Minibinder design against a Phd/YefM family antitoxin

The target is a type II toxin-antitoxin system Phd/YefM family antitoxin from Bacillota: MIIKSSTTLRNDYTQISNLAHEKQEPIYITKNGEGDLVIMSIDAFERREELIRLKAQLDAAEQSRLSGEPTVSIDEARKRLAKKYDV

The starting design is a 91-residue minibinder: SEEEEKEEDFKIAKEFLELLKKQEEIPPDIRKLIDRKMEGATPDDVSHLVEILMILADYLMEQAKKNGESSDSVETVRRVISFFLERLRSR

A model of the two together, with the target as the first chain:
Amino acid sequence: MIIKSSTTLRNDYTQISNLAHEKQEPIYITKNGEGDLVIMSIDAFERREELIRLKAQLDAAEQSRLSGEPTVSIDEARKRLAKKYDV
Amino acid sequence: SEEEEKEEDFKIAKEFLELLKKQEEIPPDIRKLIDRKMEGATPDDVSHLVEILMILADYLMEQAKKNGESSDSVETVRRVISFFLERLRSR
């Protein structure tokens, strides 16, 4: 976890920006000892959103498995895959 | 028999899921999540394994389209899916 003060952000934006781009991790900004902002490169943010969506889809598939309810029949999956990927 | 078809479909789905989850674009924590979801799976879960496979294929295709230098990833995913469908058809 990378933590920097709001004073550092104000006084040395370049350090914060370089760190965000180099590490590709969130930088947490504190103000008066409390969490205030999260700073990320645009690429890191988009990657995070993609992974959140991926995890949500996998979790939904697991919930269907645990309930015993099939979400997609194998025959339907074959049709979708053939059509979607032109195979 | 219907039970034998499920077992074969299950084996095929697991094989291709293993191939897709090992691709470079899949982070280790996602790989572990998939392993956990596959744990204890039986042939009755084959449709759920196929759903996971479709989710991974979609993700890998999106990553390949964003990264022009990984253009072979698109062809790899397409090839895996084509082979998967061919294996299912031949059973």

All structures here are computer models, and effects on binding are predicted from them rather than measured.

Round 1 makes two mutations in the binder, Y59M and R78M. Tyr59, in helix 3, rests on the target's Leu51 and Leu54, while Arg78, in helix 4, hydrogen-bonds to the backbone of the target's Tyr85. The predicted affinity falls far behind that of the starting design. The modelling finds no reliable placement for this binder, so there are no new contacts to read. Losing the ring, the hydrogen bond or both could be responsible.

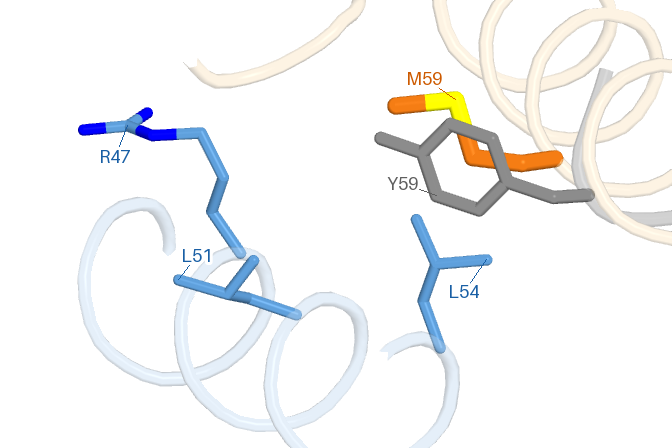
Y59M beside target Arg47, Leu51 and Leu54, with the old side chain gray, the new one orange and target residues blue. In every panel, a dashed line is a polar contact in that particular model; some don't hold up in repeat predictions, and the text doesn't count them.

Round 2 combines P27I and Y59S. The binder's Pro27, in a loop, shares the target's Leu51 with Tyr59. One would expect this variant to bind more weakly than the starting design. Ile27 still meets Leu51, but Ser59 touches only Leu54, and the binder's Gln63 loses its hydrogen bond to target Glu50. Serine is probably too small and polar to cover the leucine pair.

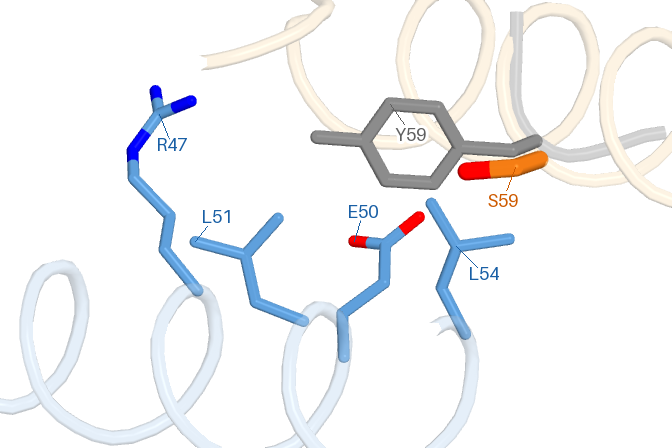
Y59S with target Arg47, Glu50, Leu51 and Leu54.

Round 3 brings P27Q, I30Y and R78M. Alongside the binder's Pro27 and Arg78, this changes Ile30 in helix 2, which lies against target Leu54 and Lys55. The predicted effect on affinity is severely detrimental. Again no dependable complex emerges. R78M is shared with round 1, which casts suspicion on it without separating it from its companions.

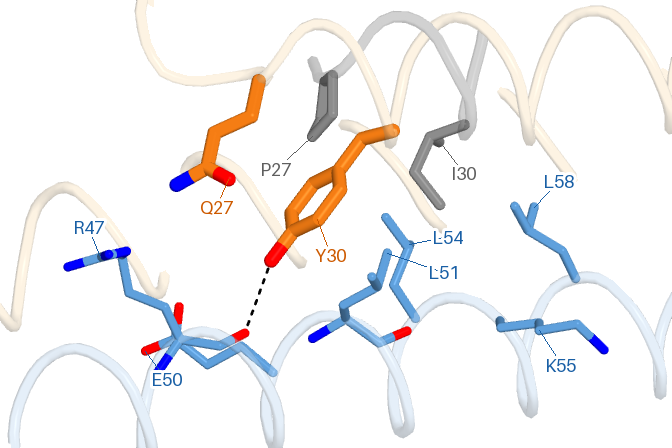
I30Y and P27Q near target Leu51, Leu54, Lys55 and Leu58.

Round 4 tests E39L and Y59F. The binder's Glu39, in helix 2, has no lasting contact with the target, and Tyr59 covers the target's leucine pair. Together the mutations have a roughly neutral influence on modelled binding, so the starting design stays. Leu39 also makes no regular contact, while Phe59 keeps both leucines. The tyrosine hydroxyl appears dispensable.

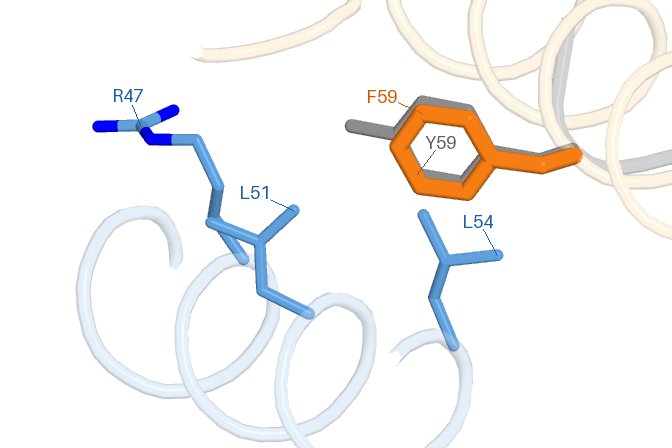
Y59F with target Arg47, Leu51 and Leu54.

Round 5 introduces S47E, I55V and S82T. In the binder's helix 3, Ser47 grazes target Val72 and Ser73, and Ile55 contacts target Gln57 and Leu58. Ser82, in helix 4, meets target Val87. With these changes, binding is expected to decrease. Glu47 settles against Ser73 and Ile74, and Val55 keeps its partners, but Thr82 hardly reaches Val87. The binder's Ile30 also parts from target Leu54 and Lys55, so looser packing may outweigh the gain at position 47.

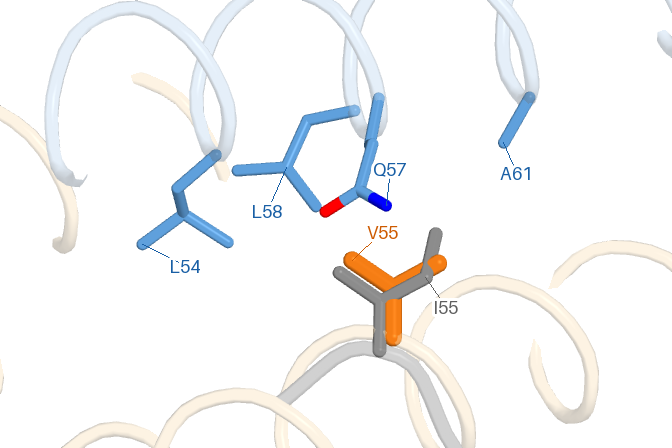
I55V with target Leu54, Gln57, Leu58 and Ala61.

Round 6 pairs Y59F with D72P. The binder's Tyr59 lies on target Leu51 and Leu54, whereas Asp72, in helix 4, has no regular target partner. The predicted consequence is strengthened binding, and this variant becomes the best design so far. Phe59 retains both leucines and Pro72 makes no steady contact, so the contacts do not explain the gain. Since Y59F came out level when paired with E39L, the proline may be helping, perhaps by stiffening the binder's backbone.

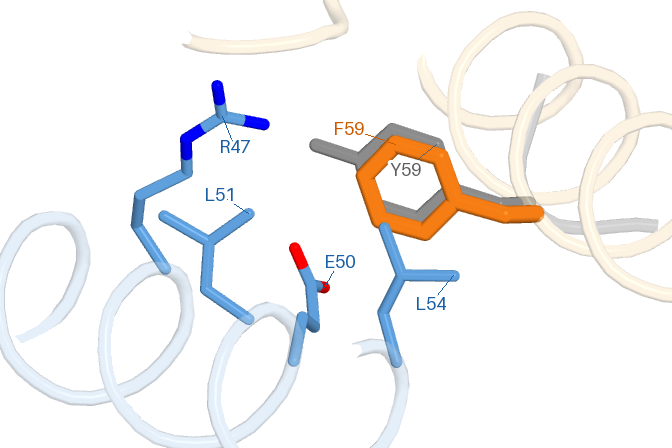
Y59F with target Arg47, Glu50, Leu51 and Leu54.

Round 7 makes K37Q and D58E. The binder's Lys37, in helix 2, touches target Leu58 and Glu62. Asp58, in helix 3, forms a salt bridge with target Lys84 and hydrogen-bonds to target Tyr85. The predicted affinity exceeds that of the best design so far, and both mutations are carried forward. Gln37 hydrogen-bonds to the backbone of Leu58, while the longer Glu58 keeps the salt bridge and lies against Lys84, though without the bonds to Tyr85. Hydrogen bonds also appear from the binder's Gly40 and His48 to target Arg65 and Glu69, respectively. Better seating along this stretch may explain the gain.

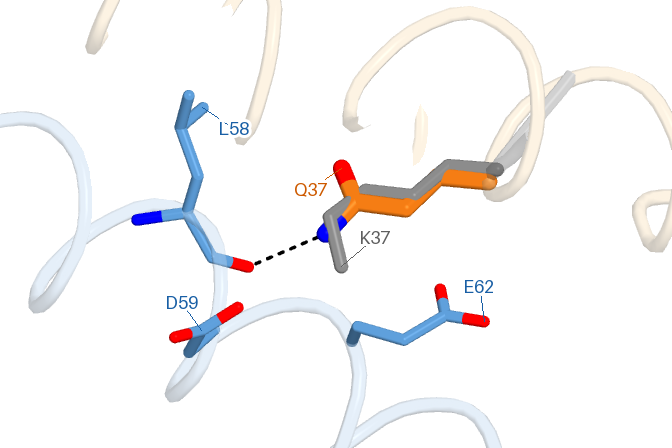
K37Q with target Leu58, Asp59 and Glu62.

Round 8 tries M54F and F59S. The binder's Met54, in helix 3, fits against target Ala77, Arg80 and Leu81, and Phe59 covers target Leu51 and Leu54. One would expect weaker binding than with the best design so far. Phe54 misses Arg80, and Ser59 gives up Leu51, as in round 2. A rigid ring may follow this surface less well than flexible methionine, but the serine could account for the decline by itself.

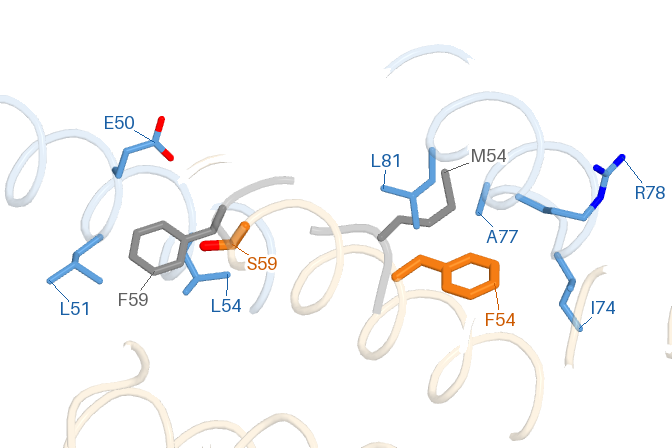
M54F and F59S with target Leu51, Leu54, Ala77 and Leu81.

Round 9 combines D9E, I30K and K66R. The binder's Asp9, in helix 1, brushes target Ile74, Ile30 contacts target Leu54 and Lys55, and Lys66, in helix 3, pairs with target Glu50. No appreciable effect on affinity is expected, and the mutations are set aside. Glu9 and Lys30 keep the old contacts, while Arg66 forms salt bridges with target Asp43, Glu46 and Glu50. These may be worth little in competition with water, or be offset by having lysine beside the target's Lys55.

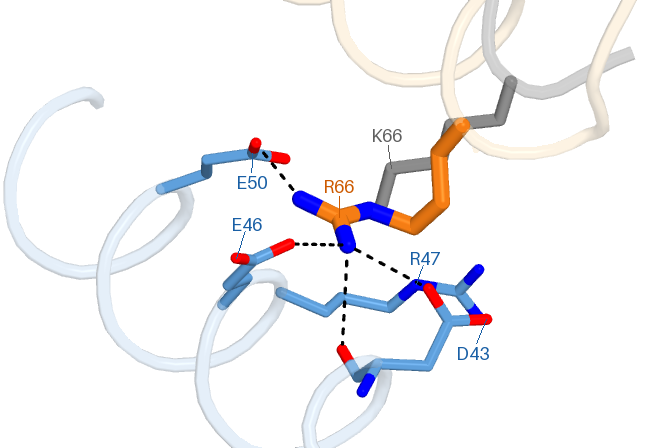
K66R with target Asp43, Glu46, Arg47 and Glu50.

Round 10 tests M54L and R91Q. The binder's Met54 touches target Ala77, Arg80 and Leu81, while Arg91, the terminal residue, has no stable partner. The pair disfavors binding in the model. Gln91 stays uninvolved, and the new Leu54 misses Arg80, just as phenylalanine did. The binder's Leu85 also loses target Leu81. This suggests that methionine's long, unbranched chain suits the site.

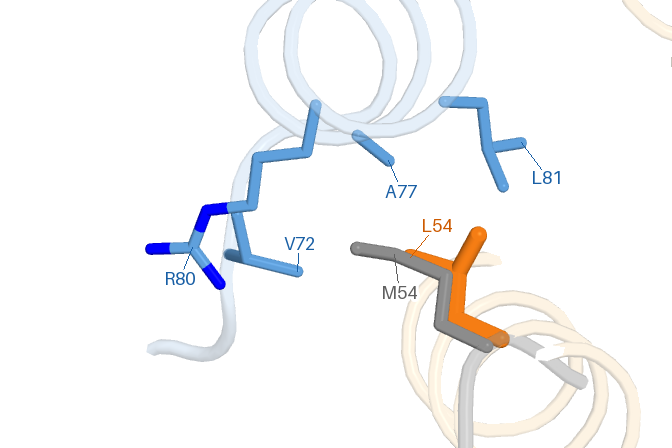
M54L with target Val72, Ala77, Arg80 and Leu81.

Round 11 introduces H48F and E51Q, both in helix 3. The binder's His48 lies against target Ser64, Arg65 and Thr71 and hydrogen-bonds to the backbone of Glu69. Glu51 touches target Ala61 and hydrogen-bonds to Thr71. Binding is expected to stay about level with the best design so far, which is retained. Phe48 shifts to target Ala61, Glu62 and Arg65, and Gln51 keeps only Ala61. New packing, including binder Ile52 on target Leu58, may compensate for the missing hydrogen bonds.

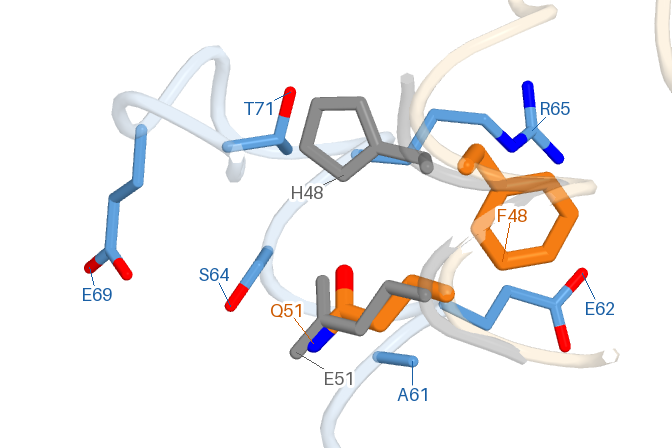
H48F and E51Q with target Ala61, Glu62, Ser64, Arg65, Glu69 and Thr71.

Round 12 makes F59L and R78E. The binder's Phe59 sits on the target's leucine pair, and its Arg78 bonds to the backbone of target Tyr85. The predicted consequence is greatly weakened binding. No trustworthy arrangement of the chains is found, as with both earlier replacements of Arg78. Glutamate cannot donate a hydrogen bond from its side chain, a plausible cause, although the ring at position 59 is lost too.

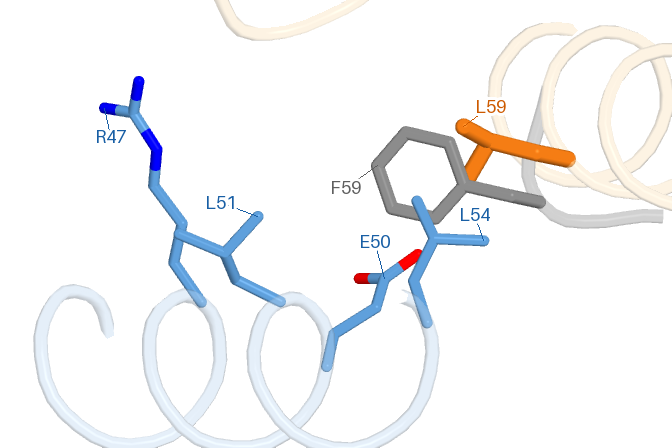
F59L with target Arg47, Glu50, Leu51 and Leu54.

Round 13 brings Q37R, H48F and L88V. The binder's Gln37 bonds to the backbone of target Leu58, His48 sits among target Ser64, Arg65 and Thr71, and Leu88, in helix 4, touches the target's Arg78. The modelled affinity trails that of the best design so far. Arg37 trades the backbone bond for a salt bridge with target Asp59, Phe48 again moves toward Ala61 and Glu62, and Val88 keeps its partner. H48F was tolerated in round 11, so the trade at 37 or the smaller side chain at 88 seems the likelier cost.

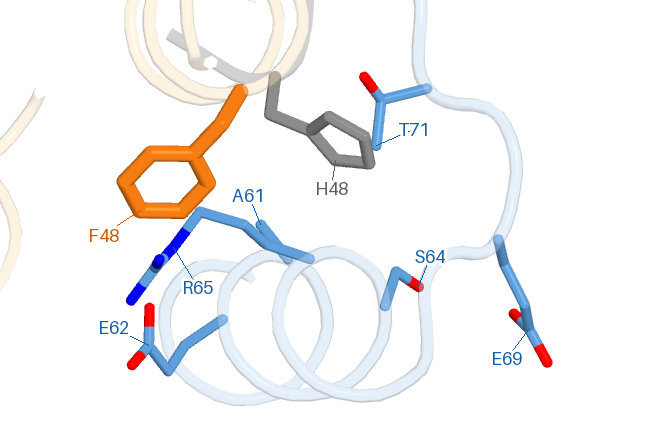
H48F with target Ala61, Glu62, Ser64, Arg65, Glu69 and Thr71.

Round 14 pairs F59R with R91Y. The binder's Phe59 covers target Leu51 and Leu54, and Arg91 has no consistent contact. One would expect this variant to bind far more weakly than the best design so far. Tyr91 finds no partner either. Arg59 abandons Leu51 and forms a salt bridge with target Glu50, which probably cannot repay the cost of putting a charge on a hydrophobic patch.

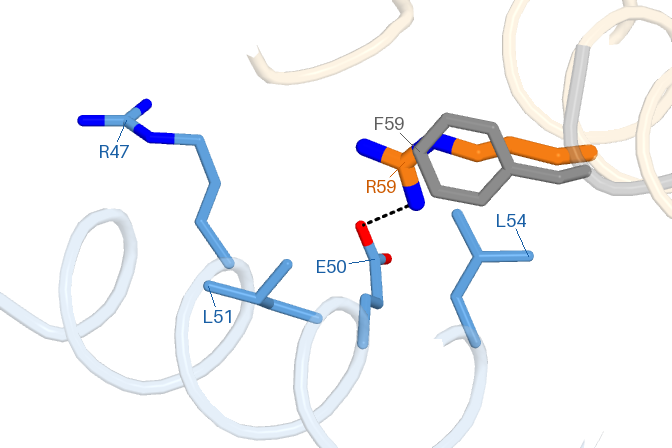
F59R with target Arg47, Glu50, Leu51 and Leu54.

Round 15 tries Q63N and L85E. The binder's Gln63, in helix 3, hydrogen-bonds to target Arg47 and Glu50, and Leu85, in helix 4, nestles against target Arg78, Leu81 and Ala82. The expected effect on affinity is detrimental. The shorter Asn63 scarcely reaches its partners. Glu85 forms a salt bridge with the target's Arg78 but leaves Leu81 and Ala82. Either the lost reach or the lost nonpolar packing could be the cause.

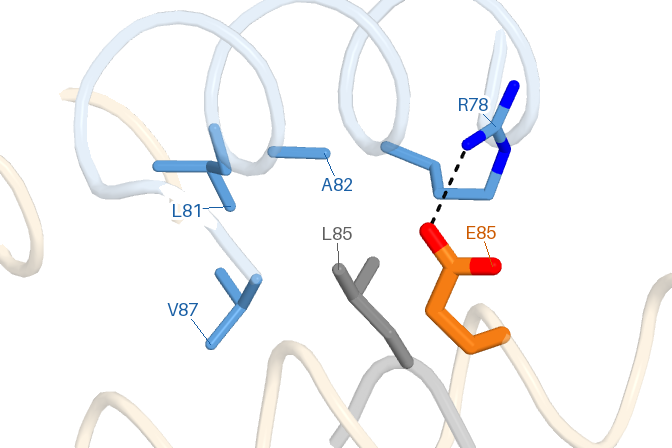
L85E with target Arg78, Leu81, Ala82 and Val87.

Round 16 combines E51L and L85N. The binder's Glu51 meets target Ala61 and Thr71, and Leu85 meets target Arg78, Leu81 and Ala82. These mutations are predicted to disfavor binding. The new Leu51 touches Ala61 and Val72 but has no hydrogen bond to Thr71, and the binder's Glu58 loses target Lys84. Asn85, like glutamate before it, keeps only Arg78, which supports the idea that position 85 needs a hydrophobic residue.

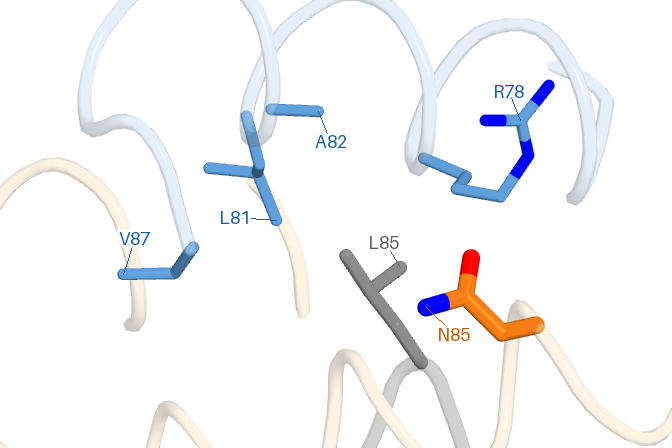
L85N with target Arg78, Leu81, Ala82 and Val87.

Round 17 tests P27L and L88R. The binder's Pro27 rests on target Leu51, and Leu88 on target Arg78. Binding is expected to drop sharply relative to the best design so far. Leu27 keeps its contact, and Arg88 lies against target Ile74 and Arg78, while the binder's Val46 loses Ile74 and His48 loses Ser64 and Glu69. Repulsion between the arginines may disturb the fit. The loop may also miss its proline, since every variant replacing Pro27 has fared worse.

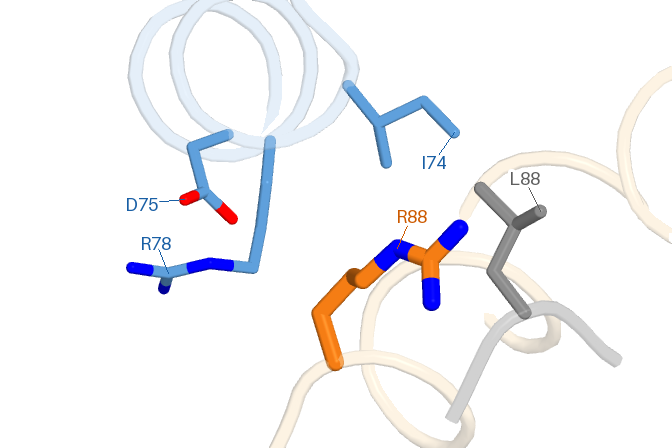
L88R with target Ile74, Asp75 and Arg78, the old binder laid onto the new pose.

Round 18 makes S47N, E51Q and R89E. The binder's Ser47 only skims the target from Thr71 to Ile74, Glu51 contacts target Ala61 and Thr71, and Arg89, in helix 4, sits near the like-charged target Arg78. The predicted consequence is strengthened binding, and all three mutations are kept. Asn47 lies on Ser73 and hydrogen-bonds to the backbone of Ile74, Gln51 preserves the old contacts, and Glu89 forms a salt bridge with Arg78. The added hydrogen bond and the switch from repulsion to attraction are both plausible contributors.

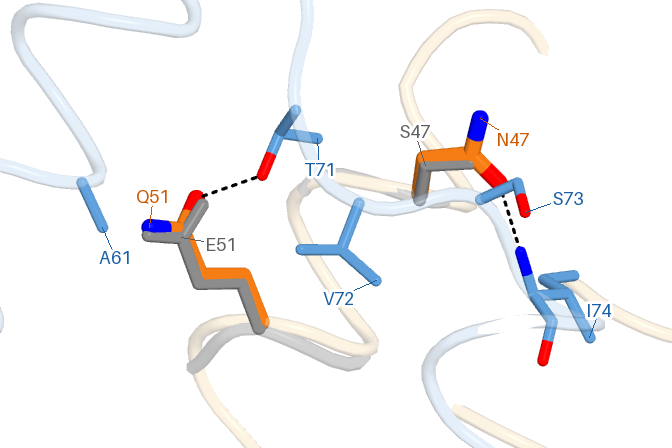
S47N and E51Q with target Ala61, Thr71, Val72, Ser73 and Ile74.

This is the best design overall, predicted to bind far better than the start. It carries K37Q, S47N, E51Q, D58E, Y59F, D72P and R89E, and its sequence is: SEEEEKEEDFKIAKEFLELLKKQEEIPPDIRKLIDRQMEGATPDDVNHLVQILMILAEFLMEQAKKNGESSPSVETVRRVISFFLERLESR

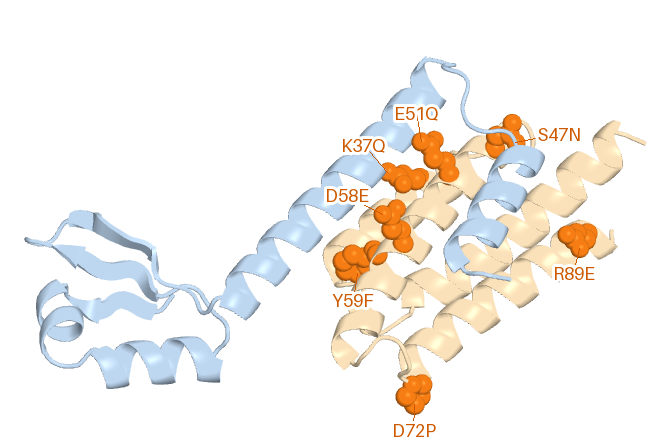
The whole final complex, target pale blue and binder pale orange, with side chains that differ from the start as orange spheres.

For this target, the predictions favor nonpolar cover on two helical surfaces. Over the target's Leu51, Leu54 and Leu58, they favor an aromatic ring at binder position 59, supported by Pro27, Leu33 and Ile55. Along the target's Ile74, Ala77, Arg78, Leu81 and Ala82, they favor the binder's flexible Met54 and its leucines at 85 and 88.

Around that core, the predictions favor hydrogen bonds to the target's backbone, from binder Gln37 to Leu58, Asn47 to Ile74 and Arg78 to Tyr85. They also favor a long polar side chain at 63 to reach target Glu50, and glutamates at 58 and 89 facing target Lys84 and Arg78. Binder positions 48 and 66 appear more tolerant.

The changes to avoid, according to the models, are nonaromatic residues at 59, polar ones at 85, positive charge beside the target's Arg78, and replacement of the binder's Pro27, Met54 or Arg78. A salt bridge gained at the expense of hydrophobic packing is not expected to pay. Because the mutations always came in groups, each of these preferences remains an inference.